The target is a bacterial acyl-CoA-binding protein, a small helical protein of a family that carries fatty acyl-CoA esters.

Target sequence: MSLIEEFTNAQERVKVLVERPDNLALLQLYSLFKQATAGDASTGKKPGMLDFVAKAKYEAWEAHQGKTKDQAMTEYIALVGELEGKNLK

The starting binder is a 66-residue minibinder with three helices: SPLSEEELRALGALLLQNVLRAIGREEEPISPEMQRIISGMSPEEIERMFKFAVERLRAEMRARSQ

The two are predicted to dock like this:
């Protein structure tokens, strides 16, 4: 299976996790997804000054600055696998 | 009336908790209580509070990544 196919598969698997991921894990999944699909946050639109949720999401995405799209896909897949392992037992 | 650095750091931690809860609830707004606190702050205080929130967020992300 190609990396892109594995990444797409991981996106579907996250939707059917037995237990909902904790909120930090959800933010981490979002940030890796953005890096994998859009690349560096510096190329994206910056949120408004008082939109703290959007600002935090932007900061989480920016933490991956310089990571290749392929590396971000790999890390996303690994995080989904980790979350699936936490649901065992 | 200006908030101390210790108060701004505590508010940054509270803001982060609010933001993470909002993300977990499909991006619902931060709490009305938090919004009222922020409405009484200067732009400089808001910026510093958010800086502390980001510091904490990045530390938590690093701890998860090992």

The site on the target includes a helical stretch from N23 to Q28, with R20 and D22 in the preceding loop, and another from F52 to E59, preceded by loop residues M49 to D51. Target K86 lies at its edge. All structures and binding effects described here come from computation, not experiment. Each variant places substitutions in the working design, the best binder so far, and is compared with it.

## Variant 1

Problem: What does L20M + F50K do to the binder's first and third helices?

Solution: Predicted affinity decreases sharply. M20 keeps the backbone hydrogen bond to target N23 and adds packing on target L24 and L27. F50 lay against target F52, K55 and E59, but K50 reaches only F52, and binder I46 and M49 lose that ring. A charged lysine is probably a poor substitute for an aromatic here, though L20M may share the cost.

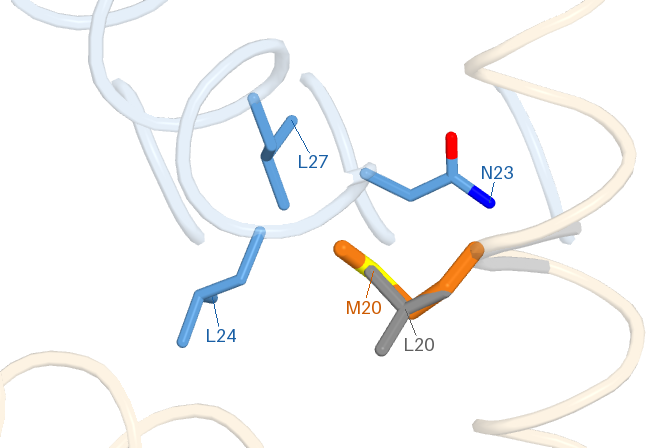
L20M beside target N23, L24 and L27, with the old side chain gray, the new one orange and target residues blue. Dashes in these pictures mark polar contacts in a single prediction; the text goes by what most predictions agree on, which may be fewer bonds.

## Variant 2

Problem: Q17E + E60L adds a charge to helix 1 and removes one from helix 3. What follows?

Solution: Predicted affinity increases, and this becomes the working design. Position 17 has no steady target contact either way. E60 only grazed target L24, whereas L60 packs against it. Pairing two nonpolar side chains is the likelier source of the gain.

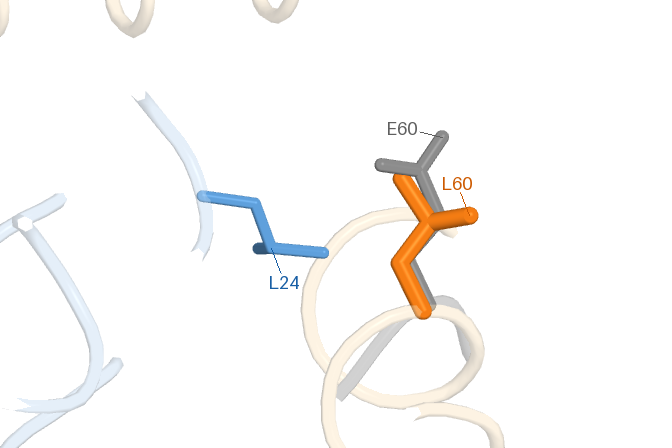
E60L beside target L24.

## Variant 3

Problem: How does helix 3 respond to P43E + F50W?

Solution: The pair increases predicted affinity and is carried forward. E43 rests against target M49, where proline had no steady contact. W50 keeps target F52 and K55 and exchanges E59 for A56. Its broader ring plausibly suits the aromatic F52 and the hydrocarbon stem of K55, although either substitution could account for the gain.

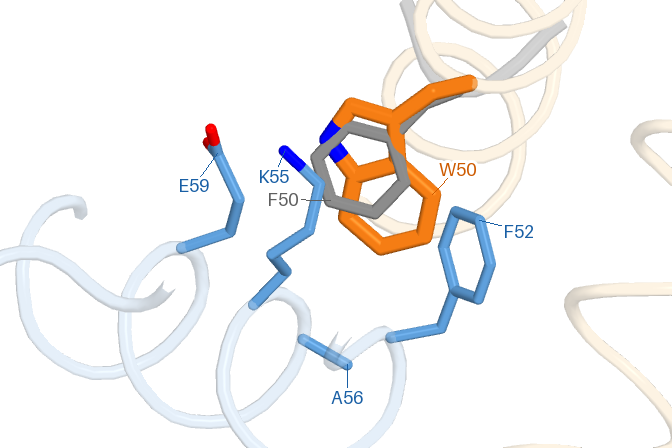
F50W with target F52, K55, A56 and E59.

## Variant 4

Problem: What happens when V19T + M49P + L57N replaces nonpolar residues in helices 1 and 3?

Solution: There is a large decrease in predicted affinity. T19 keeps target F52 but loses V53, N57 only brushes the target L27 that leucine packed against, and P49 has no steady contact. The binder also shifts on the target. Polar groups facing a nonpolar surface and a proline within a helix could all contribute.

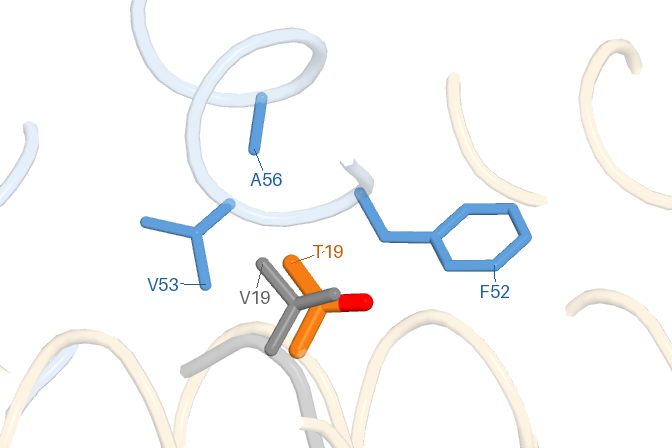
V19T with target F52, V53 and A56.

## Variant 5

Problem: Both replacements in I23T + R64Q, in helices 1 and 3, are polar and uncharged. How does the binder fare?

Solution: Predicted affinity decreases. I23 packed on target L27 and K57, while the smaller T23 makes only glancing contacts. Q64 lies against target L24 and A25 and avoids the like charge of target K86, but gives up arginine's salt bridge to target D22. Either loss could be responsible.

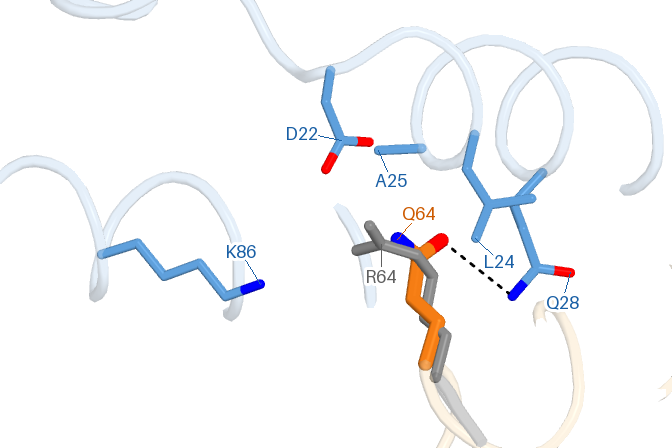
R64Q with target D22, L24, A25, Q28 and K86.

## Variant 6

Problem: L16V + P29E + I38V shortens side chains in helices 1 and 2 and removes a proline from the loop between them. What is the effect?

Solution: Predicted affinity increases, making this the working design. V16 has no steady target contact, E29 skims target V53, and V38 packs on target F52 as isoleucine did. The gains appear elsewhere: binder V19 reaches target A56, binder L20 target L24, and binder M49 target F52. The helices may be settling more closely onto the site.

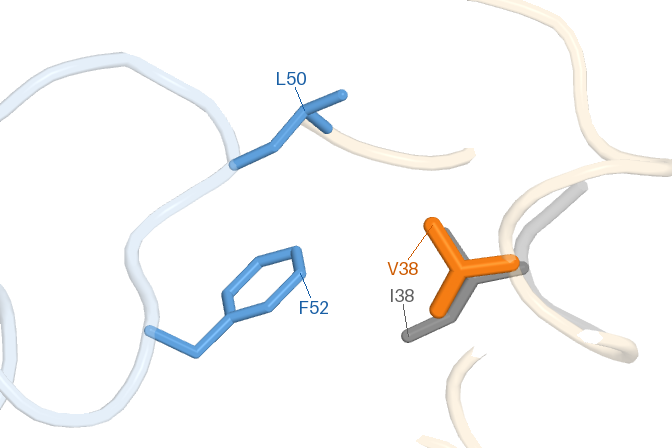
I38V with target L50 and F52.

## Variant 7

Problem: How do the histidines of L20H + V54H fare in helices 1 and 3?

Solution: They decrease predicted affinity greatly. H20 retains the backbone hydrogen bond to target N23 but no longer packs against it. H54 gains a hydrogen bond to target E59, while binder R58 loses its salt bridge to the same residue. The new bond may simply displace a more useful one.

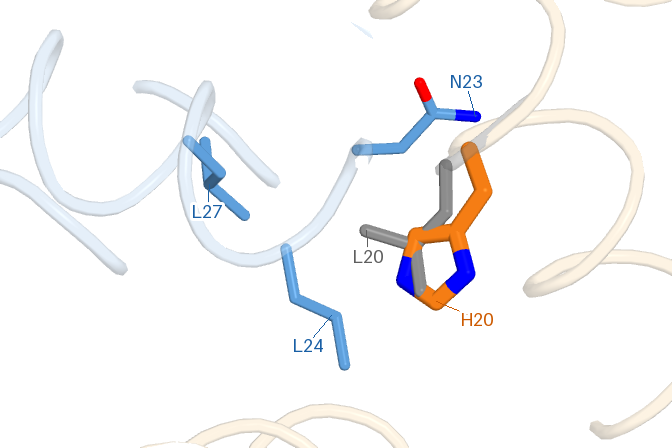
L20H with target N23, L24 and L27.

## Variant 8

Problem: What comes of E29M + V54R, which removes a negative charge from the loop and adds a positive one to helix 3?

Solution: Predicted affinity is about the same, so the working design stays. M29 skims target V53 as glutamate did. R54 packs on target E59, like valine, without forming a salt bridge. Placing opposite charges close together does not guarantee that they pair.

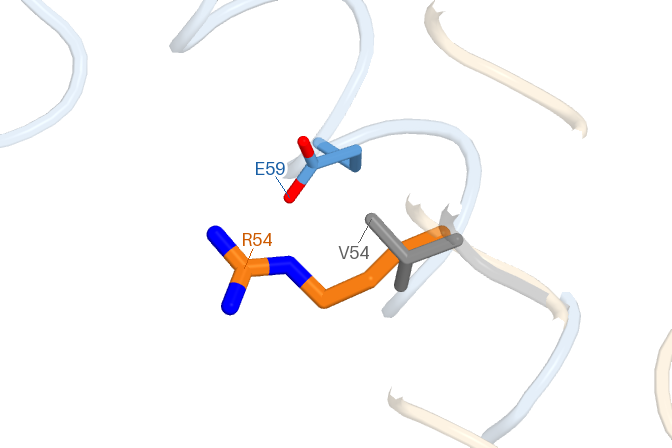
V54R beside target E59.

## Variant 9

Problem: Does L60F + R64K, near the end of helix 3, make a difference?

Solution: Predicted affinity hardly moves. F60 covers target L24 as leucine did. K64 reproduces arginine's salt bridge to target D22, its packing on target L24 and A25, and its closeness to target K86. Both substitutions preserve the chemistry, which probably explains the tie.

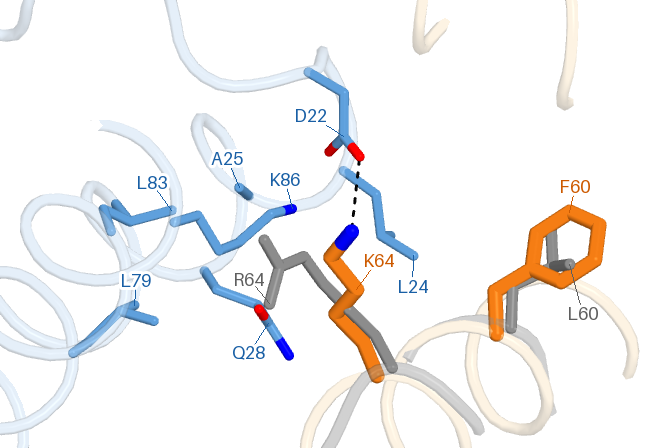
R64K + L60F with target D22, L24, A25 and K86.

## Variant 10

Problem: What does L15W + I30F do by bringing aromatic rings to helix 1 and the following loop?

Solution: A steep decrease in predicted affinity results. Both rings pack on target F52, as the old side chains did, and W15 adds target A56. However, binder V19 loses target F52 and V53, and binder I23 loses target K57. The extra bulk seems to hold helix 1 away from the surface.

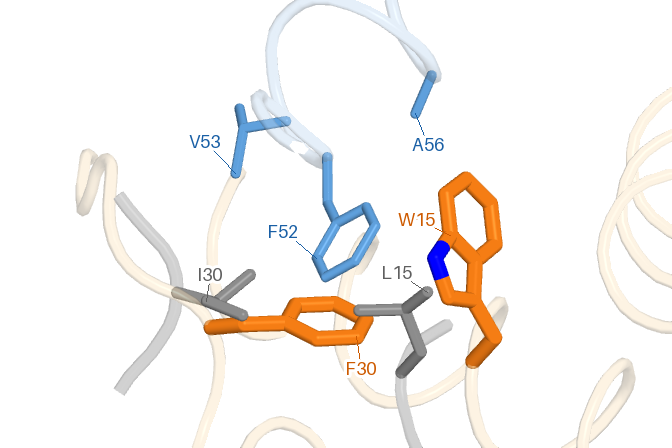
L15W + I30F with target F52, V53 and A56.

## Variant 11

Problem: How does the binder take E28Y + E29I, which removes neighboring charges from the loop?

Solution: Predicted affinity holds level. The glutamates only brushed target V53, with E28 also near target D51, and their replacements merely brush V53 too. These positions seem too peripheral for added hydrophobic surface to pay off.

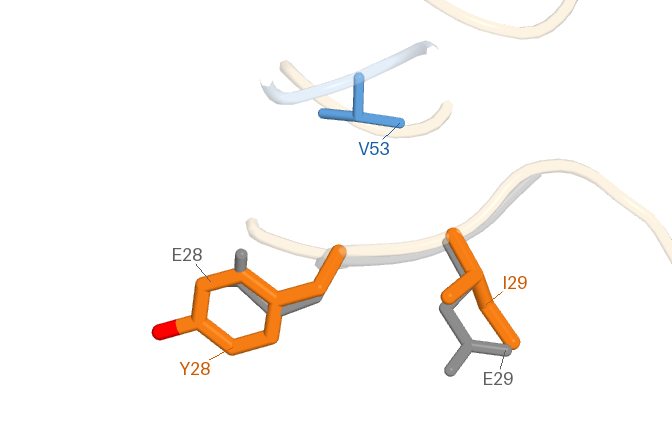
E28Y + E29I beside target V53.

## Variant 12

Problem: What is the effect of L15Q + A22Y, both in helix 1?

Solution: Predicted affinity decreases by a wide margin. Q15 still packs on target F52, and Y22, like alanine, only grazes target V53. Binder I30 loses target F52 while binder M34 gains it and V53. These contacts do not explain so large a drop, though a polar amide against the ring or crowding by tyrosine might.

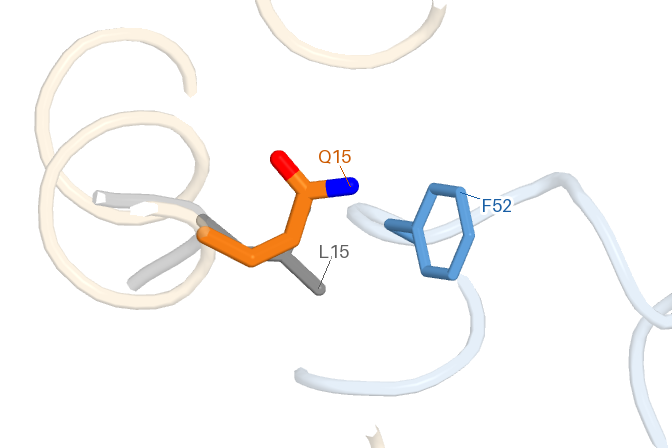
L15Q beside target F52.

## Variant 13

Problem: What does R25K + L60F, in helices 1 and 3, change?

Solution: Predicted affinity is essentially unchanged. Neither residue at position 25 has a steady target contact, and F60 again takes over leucine's packing on target L24. Together with variant 9, this suggests that either nonpolar side chain serves at 60.

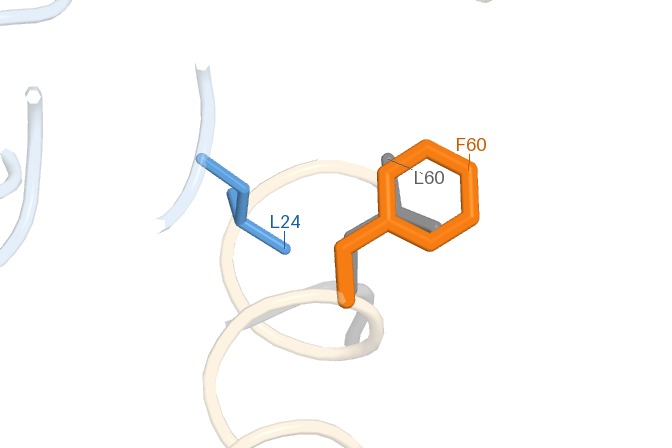
L60F beside target L24.

## Variant 14

Problem: A22M + G24W enlarges small residues near the end of helix 1. What happens?

Solution: This greatly decreases predicted affinity. M22 remains barely in reach of target V53. W24 packs on target R20 and N23, but glycine's backbone hydrogen bond to R20 disappears. Glycine may permit a close approach or backbone shape that tryptophan cannot, although bulk at 22 also accompanied the drop in variant 12.

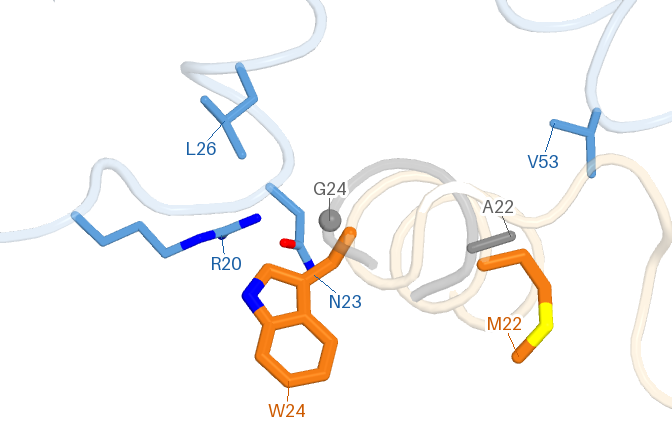
G24W + A22M with target R20, N23, L26 and V53.

## Variant 15

Problem: How does I30T + R64Q, in the loop and helix 3, compare with the working design?

Solution: There is no clear change in predicted affinity. T30 only brushes the target F52 that isoleucine packed on. Q64 keeps target L24 but loses target A25 and the salt bridge to D22, perhaps offset by relief from target K86. The bridge thus looks dispensable, pointing to I23T as the likelier cost in variant 5.

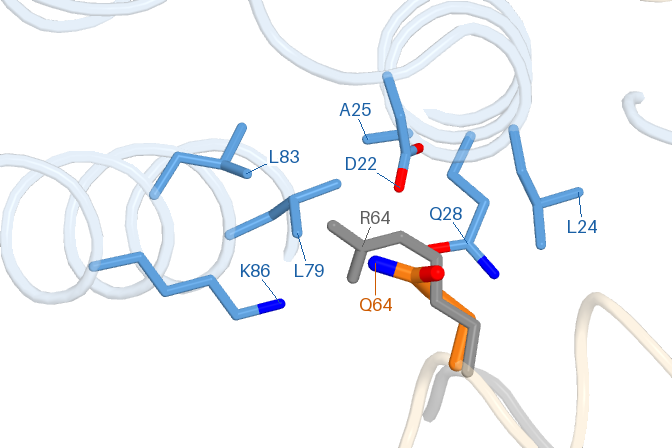
R64Q with target D22, L24, A25 and K86.

## Variant 16

Problem: What follows when I23Y + I30F + M61H introduces rings into helix 1, the loop and helix 3?

Solution: Predicted affinity decreases steeply. Y23 adds target L26 and V53 to isoleucine's contacts, and F30 stays on target F52. Yet H61 loses methionine's packing on target L27, binder L57 loses it too, and binder V19 leaves target V53 and A56. As in variant 10, which shares I30F, larger side chains appear to displace their neighbors.

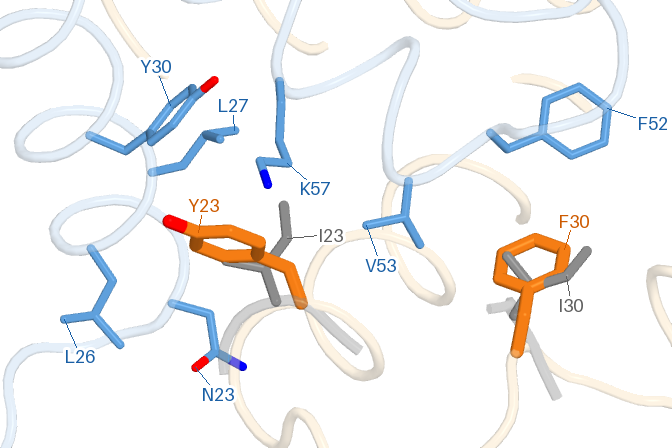
I23Y + I30F with target L26, L27, F52, V53 and K57.

## Variant 17

Problem: What does E29F + E47D do in the loop and helix 3?

Solution: It leaves predicted affinity about where it was. F29 skims target V53 and D47 skims target M49, just as the glutamates did. Neither position seems close enough for its side chain to matter much.

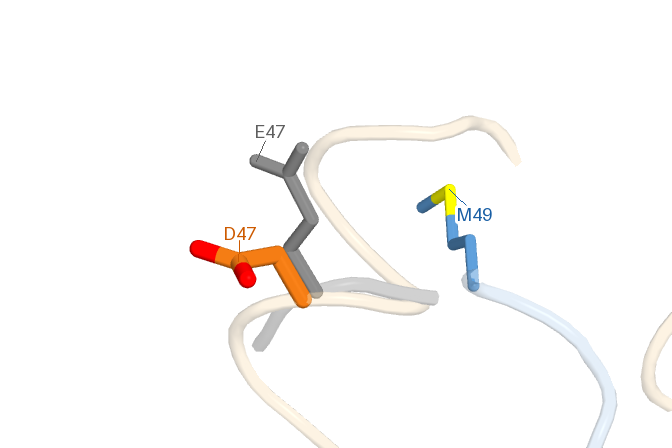
E47D beside target M49.

## Variant 18

Problem: How does the binder respond to L15F + E43V + I46F, in helices 1 and 3?

Solution: Predicted affinity decreases. F15 keeps target F52, but V43 loses target M49, and F46 retains only F52 from isoleucine's patch of target M49, L50 and F52. Binder V19 again loses target F52 and V53, as it did alongside L15W, suggesting that rings crowd this area.

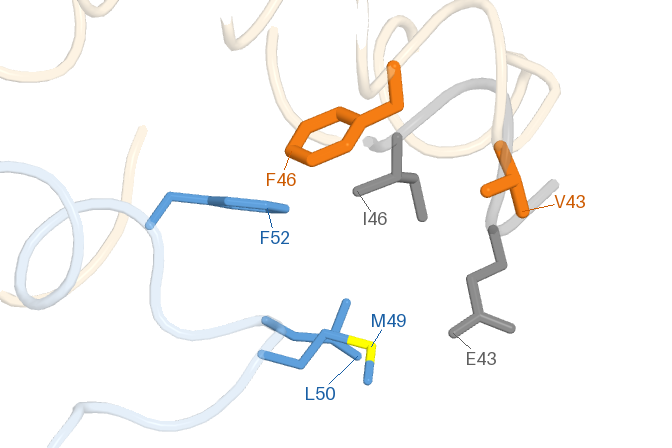
I46F + E43V with target M49, L50 and F52.

## Variant 19

Problem: What is the result of E28N + E29K + I46A, in the loop and helix 3?

Solution: Predicted affinity stays about level. N28 and K29 keep their glancing contacts, while A46 gives up all of isoleucine's packing on target M49, L50 and F52. The contacts do not explain why this costs so little, but position 46 appears less important than it looks.

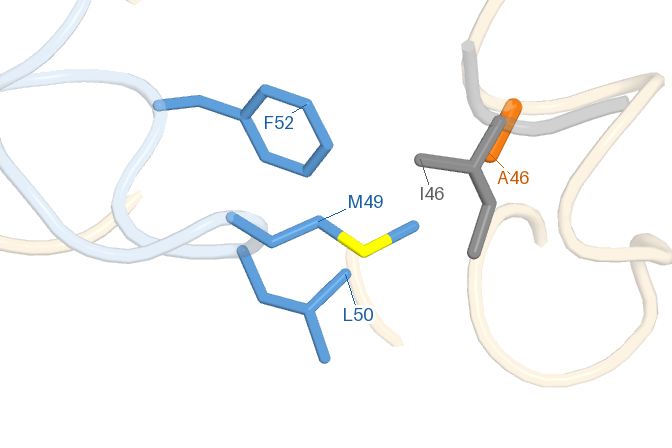
I46A with target M49, L50 and F52.

## What the predictions favor

The best design overall is variant 6, which carries L16V + Q17E + P29E + I38V + P43E + F50W + E60L. Its predicted affinity is far higher than that of the starting binder, and its interface is modelled with confidence.

Final sequence: SPLSEEELRALGALLVENVLRAIGREEEEISPEMQRIVSGMSEEEIERMWKFAVERLRALMRARSQ

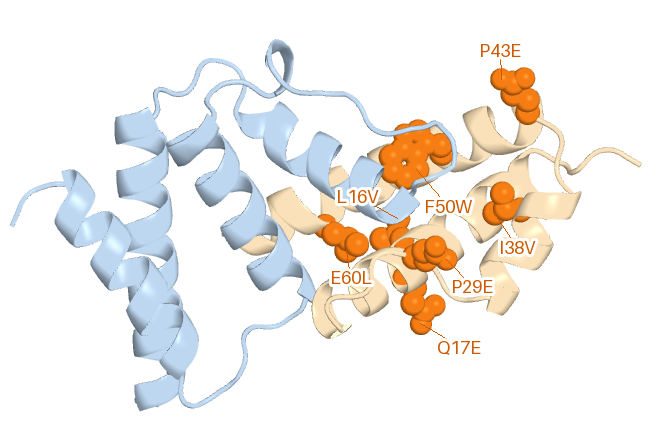
The final complex, with the target pale blue, the binder pale orange and side chains that differ from the start as orange spheres.

The predictions favor nonpolar coverage of two target patches, though substitutions came in groups and individual roles remain inferences. Around target F52, V53 and A56, they favor an aromatic at binder position 50, tryptophan in the best design, with aliphatic L15, V19 and V38 nearby. Around target L24 and L27, they favor binder L20, I23, L57 and M61, with leucine or phenylalanine at 60.

The best design also keeps backbone hydrogen bonds from binder L20 to target N23 and from binder G24 to target R20, along with the salt bridge between binder R58 and target E59. Binder positions 28 and 29 accept varied side chains, 46 tolerates alanine, and 64 can do without its charge.

The predictions discourage polar replacements within the nonpolar patches, proline at binder position 49, and added bulk at 15, 22, 23, 24 or 30, especially where it accompanies a loss of binder V19's packing on the target.